Editing a minibinder against a bacterial DinB-like domain-containing protein

The surface that the binder covered on this DinB-like domain-containing protein was mostly helical, a stretch of aromatic and aliphatic side chains with charged residues alongside. Every structure and outcome here was computed, so the comparisons reflect predicted interfaces rather than measured affinities.

Target sequence: MKIPAIKKLVETQSIEALREAEEQLINEETPSFEIEGADEGEQLTHVFGAIWILNHMGDHNVDFKTALREFTQKVRISIN

Starting binder, 66 residues: QEEEEEAIEAAYFLVFVVKELAKRRKRKSPRIIQKAIPYAKRYVEKQLGEGSEDYKRLRSVLDRLQ

A model of the two together, with the target as the first chain:
């Protein structure tokens, strides 16, 4: 997983485009735009991660870094 | 130091993402989602190291997704 690859998706793609790309990857189809990743599994984690971040940024009016920290903190809290 | 903090952040987010993927497809797991759990296990091991408390915690989450 590469955080810059996720940030690029968030900055360059709409939520609708990201949801379409996720479905294409799940169906073993080729997305209409480039998605970084060594394999389809890593590509899917980048796309799905970008969807979560983009939705959170819009819903809470926060930037990328804040959204990312909030999701990582949810995991830290859930296992502490 | 800054690179280590970025790797830890990425590992926690990866585990969040994989956990949510597993929830979405629990009745019918596509092959691509089934690959994501082993990928995440390798990622946290390589980036954090087996002696890390962060690794132990994140690996425990991933082991429960099997």
């Amino acid at each position: 997983m590469k955080i810059p690859a996720i940030k690029k998706l968030v900055e360059t793609q709409s939520i609708e485009a990201l949801r379409e790309a996720e479905e294409q990857l799940i169906n073993e189809e080729t997305p209409s735009f480039e998605i970084e990743g060594a394999d389809e599994g890593e590509q899917l984690t980048h796309v799905f991660g970008a969807i979560w971040i983009l939705n959170h940024m819009g819903d809470h009016n926060v930037d990328f870094k804040t959204a990312l920290r909030e999701f990582t903190q949810k995991v830290r809290i859930s296992i502490n | 130091q800054e690179e280590e903090e970025e790797a830890i952040e990425a590992a926690y987010f990866l585990v969040f993402v994989v956990k949510e993927l597993a929830k979405r497809r629990k009745r019918k797991s596509p092959r691509i989602i089934q690959k994501a759990i082993p990928y995440a296990k390798r990622y946290v091991e390589k980036q954090l190291g087996e002696g890390s408390e962060d690794y132990k915690r994140l690996r425990s989450v991933l082991d429960r997704l099997q």

The binder's first helix supplied most of the interface, laying F13, F16, V17 and L21 across a patch that included target L44, F48, W52 and F71. Its second helix ran past target I26, E40 and M1, and its third reached target R76 and I79. Each mutant was built on the parent sequence, meaning the best design up to that point.

1. After E20W, the binder was predicted to hold the target far more loosely than the parent sequence did. In the first helix, the glutamate had lain against target F48 and W52, whereas tryptophan reached only F48. The large ring probably fitted poorly here, despite its aromatic neighbours.

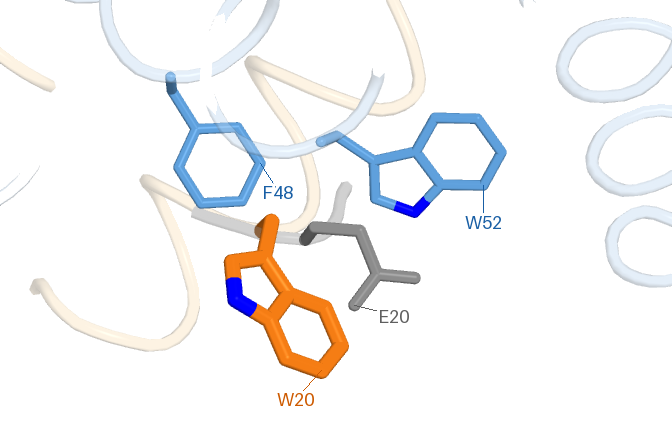
E20W beside target F48 and W52, with the old side chain in gray, the new one in orange and target residues in blue. Here and below, any dashes link polar atoms that lie close in one sampled model; a bond that most other predictions lack is treated as absent in the text.

2. Predicted affinity after E9L stood below that of the parent sequence. Leucine, early in the first helix, kept the glutamate's contact with target L68 and added R69 and T72, including a backbone hydrogen bond to T72. Those gains did not explain the decline, though the site may prefer a polar side chain.

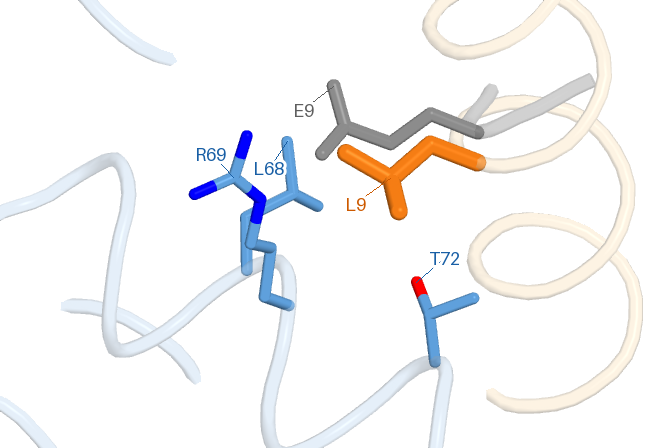
E9L with target L68, R69 and T72.

3. Against the parent sequence, Y43F was predicted to leave binding about unchanged. This second-helix ring still rested on target M1 but lost its hydrogen bond to the M1 backbone, suggesting that the hydroxyl contributed little.

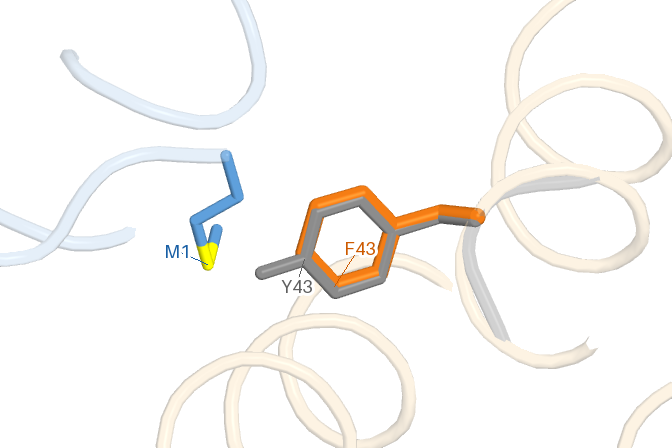
Y43F next to target M1.

4. With V61I, the modelled binder held on about as tightly as the parent sequence. Valine in the third helix had leaned on target I79, while isoleucine only grazed target V75. Binder R57 also left I79 and hydrogen-bonded to the backbone of target R76, perhaps compensating.

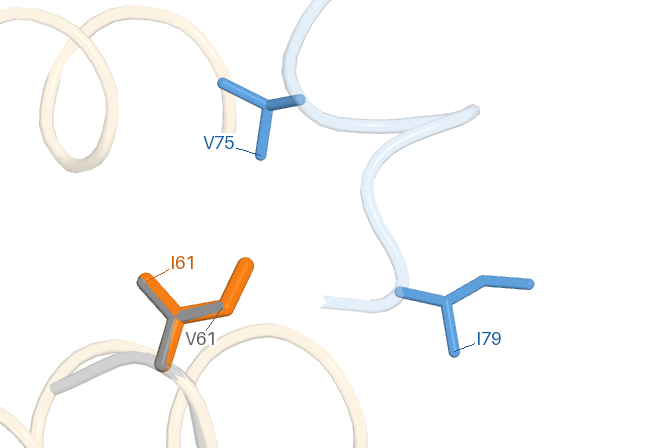
V61I with target V75 and I79.

5. Computed affinity after R31Y stood level with that of the parent sequence. This second-helix position exchanged a salt bridge to target E28 for packing against target I26 and L44. Salt bridges also appeared from binder K35 and R42 to target E40 and D39, respectively, without net benefit.

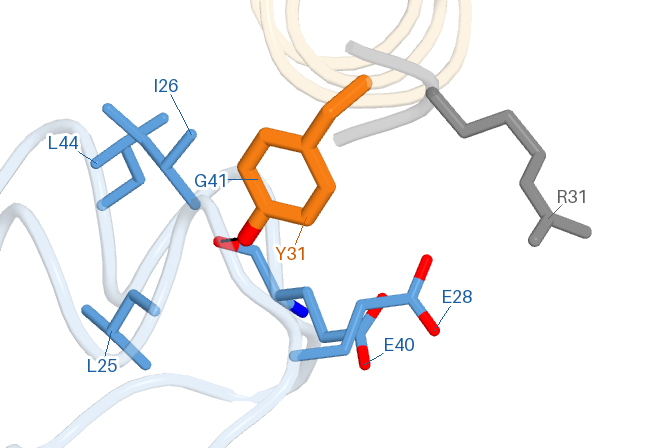
R31Y among target I26, E28, E40 and L44.

6. Together, V17I and R25A were predicted to make a poorer binder than the parent sequence. Both lay in the first helix. Isoleucine kept valine's contacts with target T45 and F48 and added G49, while neither arginine nor alanine at position 25 engaged the target steadily. Crowding at position 17 was possible, but neither edit was tested alone.

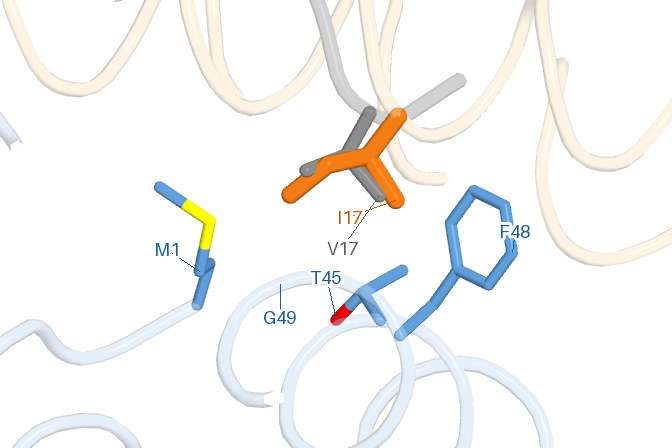
V17I with target T45, F48 and G49.

7. After R25Y, the binder was expected to grip the target more tightly than the parent sequence did, and the edit was carried forward. Where arginine had found no lasting partner, tyrosine hydrogen-bonded to target E22 and lay against I26. A ring with a polar tip plausibly suited this meeting of acidic and nonpolar surface. Binder I33 also reached target I26.

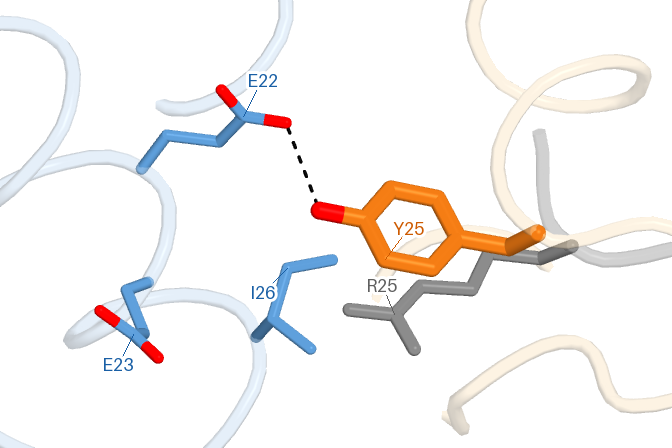
R25Y with target E22, E23 and I26.

8. Predicted affinity with S29R roughly matched that of the parent sequence, which now contained Y25. Neither serine nor arginine at this binder loop position made a persistent contact with the target.

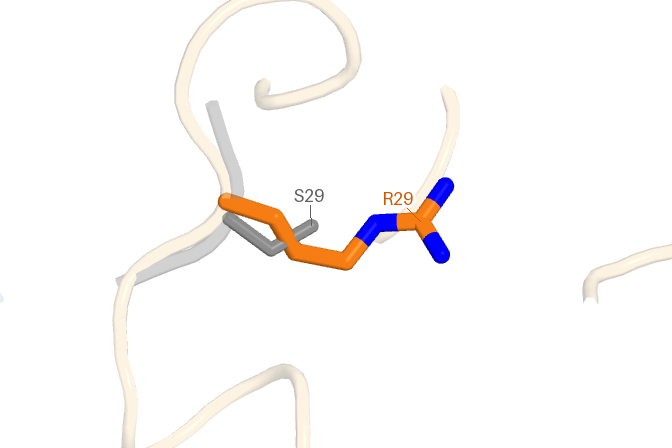
S29R, with no target residue near enough to draw.

9. Y12E was predicted to leave the binder about as good as the parent sequence. The first-helix tyrosine had covered target T72, V75 and R76. Glutamate gave up V75 but formed a salt bridge with R76, so charge pairing may have offset the lost packing.

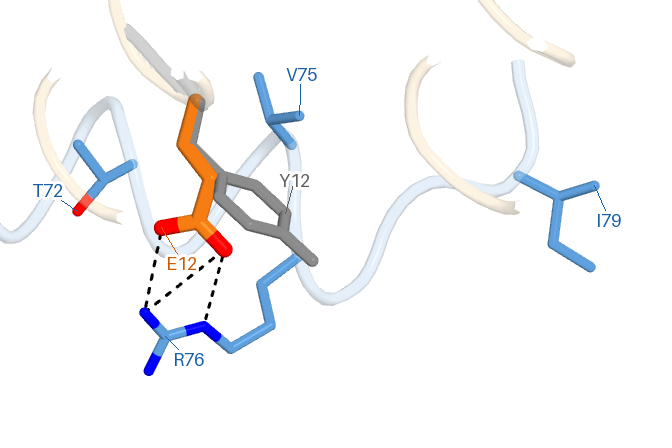
Y12E beside target T72, V75 and R76.

10. With R31Y, now tried alongside Y25, the modelled hold was about as tight as that of the parent sequence. Arginine had only brushed target E28 in this background. Tyrosine hydrogen-bonded to E28 and the backbone of target I26, but neighbouring binder P30 and I32 lost packing, possibly cancelling the gain.

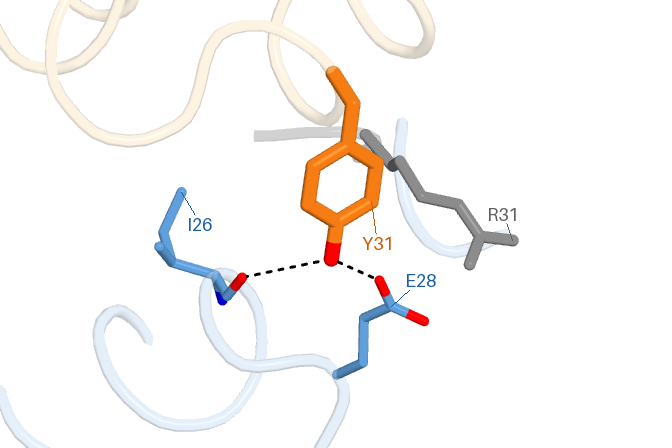
R31Y with target I26 and E28.

11. Computed affinity after Y25I fell far below that of the parent sequence. Isoleucine still touched target I26 but could not make tyrosine's hydrogen bond to E22, and binder P30 and I32 lost contacts too. Those losses may have mattered, as may the awkwardness of a beta-branched side chain in a helix.

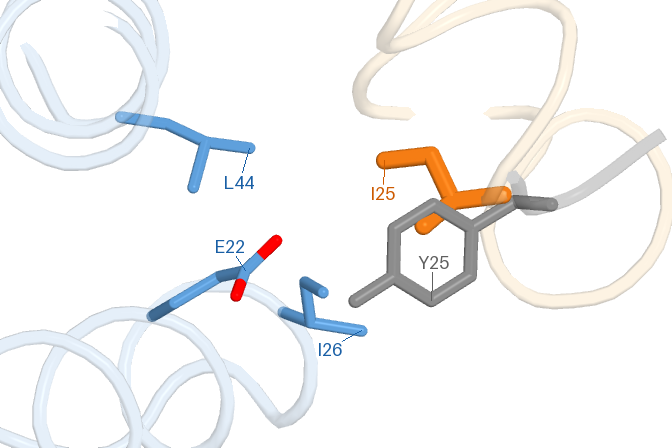
Y25I near target E22, I26 and L44.

12. Against the parent sequence, E6F with Y12E was predicted to give a poorer binder. Phenylalanine brought a previously unengaged first-helix position onto target R69, while E12 replaced tyrosine's packing with a salt bridge to target R76. Since Y12E alone had been neutral, E6F seemed the likelier liability, at least in this pairing.

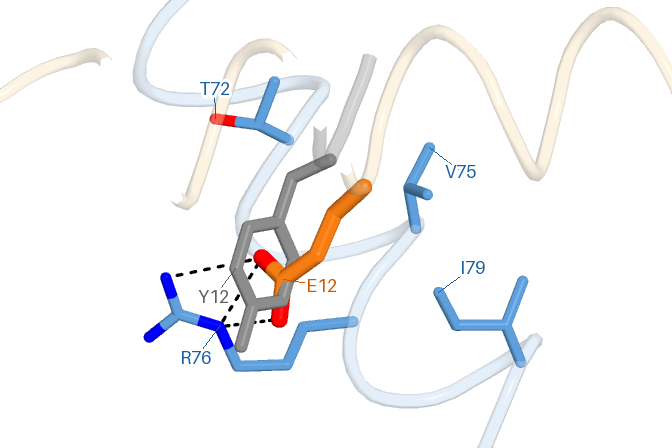
Y12E with target T72, V75, R76 and I79.

13. After F16M and L21V, the modelled binder held on more loosely than the parent sequence. Both first-helix side chains became smaller: position 16 lost target W52 while keeping F71 and V75, and position 21 lost target L44 while keeping F48. The binder also shifted on the target. The hydrophobic patch was probably less well filled, though the blame could not be divided.

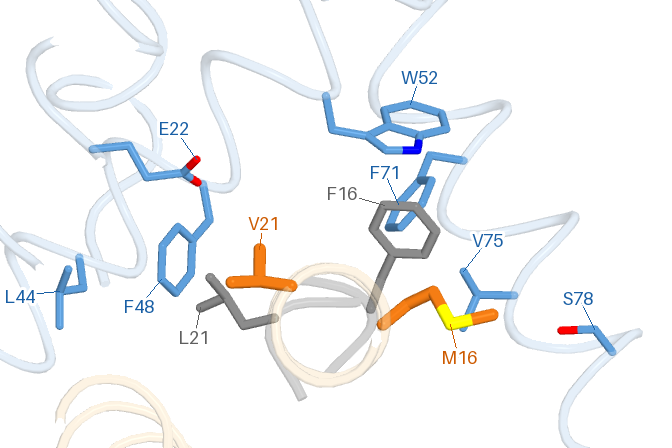
F16M and L21V across target L44, F48, W52, F71 and V75.

14. Predicted affinity after Y25L and R31F stood level with that of the parent sequence. Leucine kept target I26 without the hydrogen bond to E22, and phenylalanine at position 31 settled against target I26, E40 and L44. That bond was thus dispensable in this mutant. Either F31 compensated, or leucine perhaps suited the helix better than isoleucine had.

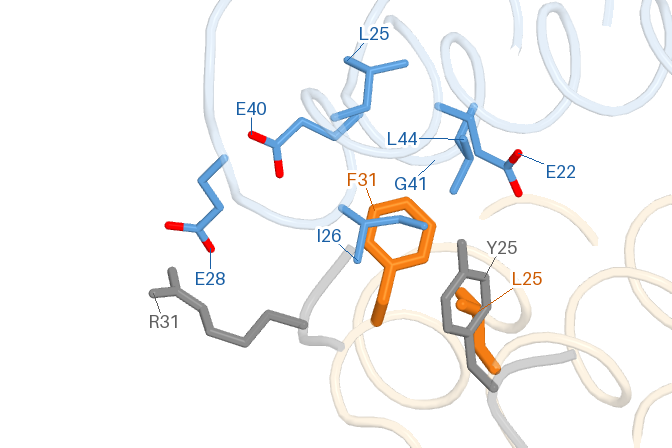
Y25L and R31F with target E22, I26, E40 and L44.

15. R57M left predicted binding much as it was in the parent sequence. Methionine in the third helix lay against target I79 just as arginine had, suggesting that a long side chain sufficed without the charge.

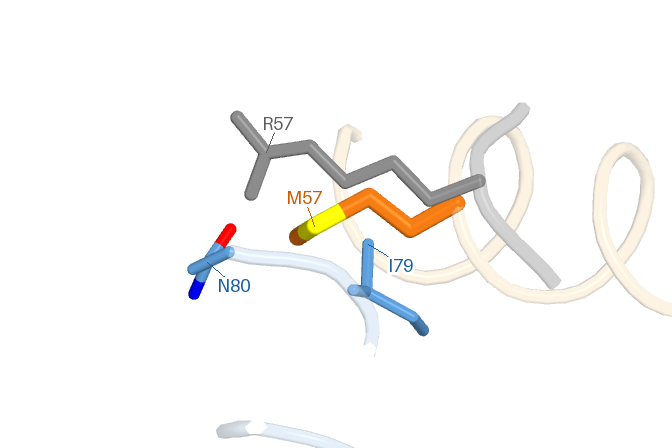
R57M beside target I79 and N80.

16. With L21Y, the binder was expected to hold on more loosely than the parent sequence did. Tyrosine retained leucine's partners, target L44 and F48, but binder P30 lost target I26 and binder I32 lost target L25 and E40. Neutral mutants had shed those contacts too, so the ring's bulk or polarity seemed a likelier cause.

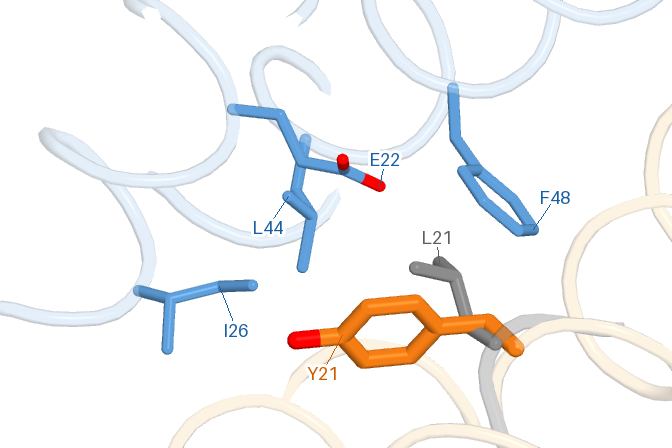
L21Y with target E22, I26, L44 and F48.

17. Computed affinity after F16Y and L21F lay below that of the parent sequence. Y16 kept target W52, F71 and V75, and F21 added target I26 to L44 and F48. Along the same helix, however, binder E9, Y12 and V17 lost target L68, T72 and T45, respectively. The larger pair may have disturbed how the helix sat.

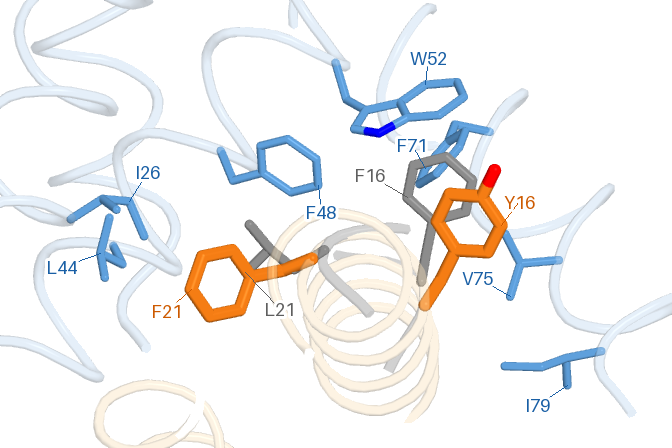
F16Y and L21F among target I26, L44, F48, W52 and F71.

18. Against the parent sequence, E9N was predicted to make a far better binder, and the edit was kept. Glutamate had touched target L68 and T72; asparagine retained T72 and hydrogen-bonded to target R76. Binder E5 gained a salt bridge to R76, while binder Y12 reached target I79 and binder F13 reached T72. Unlike leucine, the short polar amide apparently helped this end of the helix settle around R76.

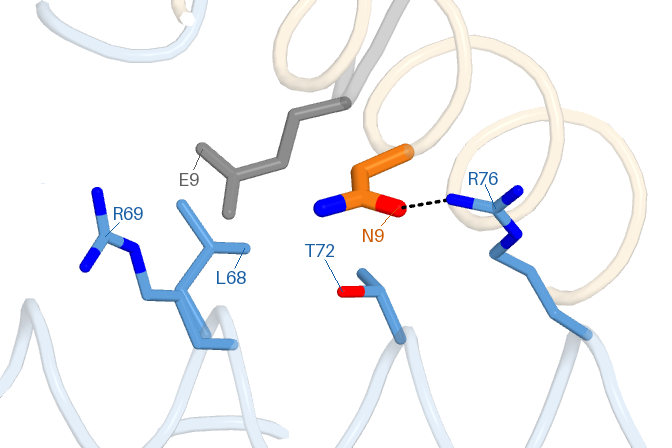
E9N with target L68, R69, T72 and R76.

19. After A36V and Y39D, the binder was predicted to hold on more tightly than the parent sequence, and both second-helix edits were kept. Valine reached target G41 and T45, where alanine had made no steady contact. Aspartate gave up tyrosine's hydrogen bonds to target E42 and the M1 backbone, and sat near the like charge of target D39. Binder K35 gained a salt bridge to target E40. Valine's packing looked the more favorable change, but no mutant separated the two.

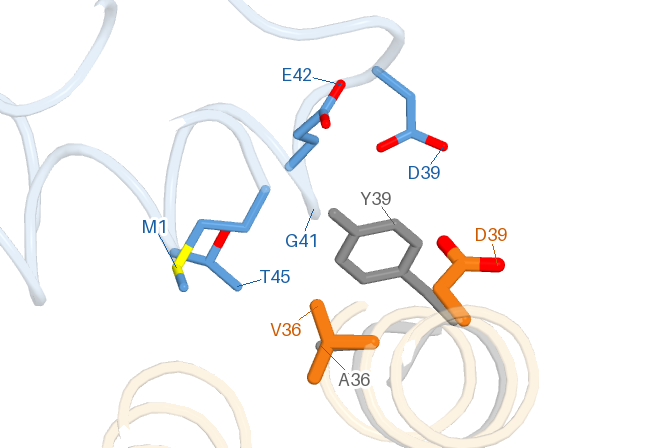
A36V and Y39D with target M1, D39, G41, E42 and T45.

The best design overall carried E9N, R25Y, A36V and Y39D. It was predicted to bind far better than the starting binder, and its interface was modelled with confidence.

Final binder: QEEEEEAINAAYFLVFVVKELAKRYKRKSPRIIQKVIPDAKRYVEKQLGEGSEDYKRLRSVLDRLQ

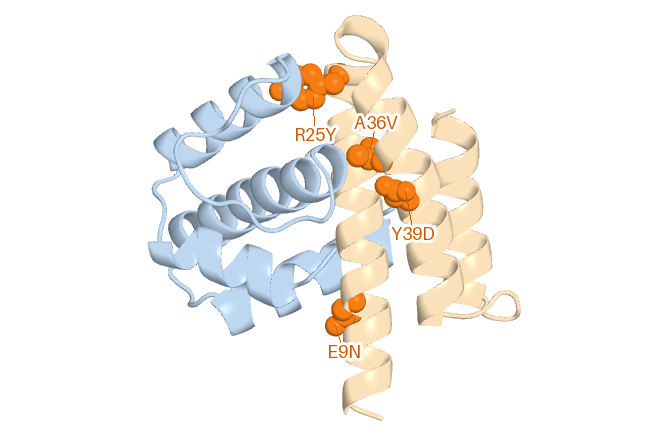
The final complex, with the target in pale blue, the binder in pale orange and side chains that differ from the start as orange spheres.

The predictions favored a binder whose first helix kept a closely fitted hydrophobic face: F13 against target I6, I53 and F71, F16 against target W52 and V75, and V17 and L21 over target T45 and F48. On either side, they favored asparagine at binder position 9, bonding to target R76, and tyrosine at 25, spanning target E22 and I26. In the second helix, they favored valine at 36 together with aspartate at 39. Binder positions 12, 29, 31, 43, 57 and 61 tolerated the single edits tried without improving.

The predictions argued against tryptophan at binder position 20, tyrosine at 21, isoleucine at 25 and leucine at 9, and against shrinking or enlarging 16 and 21 together. Extra hydrophobic contact was an unreliable guide on this surface, where side-chain size and polarity appeared to matter more.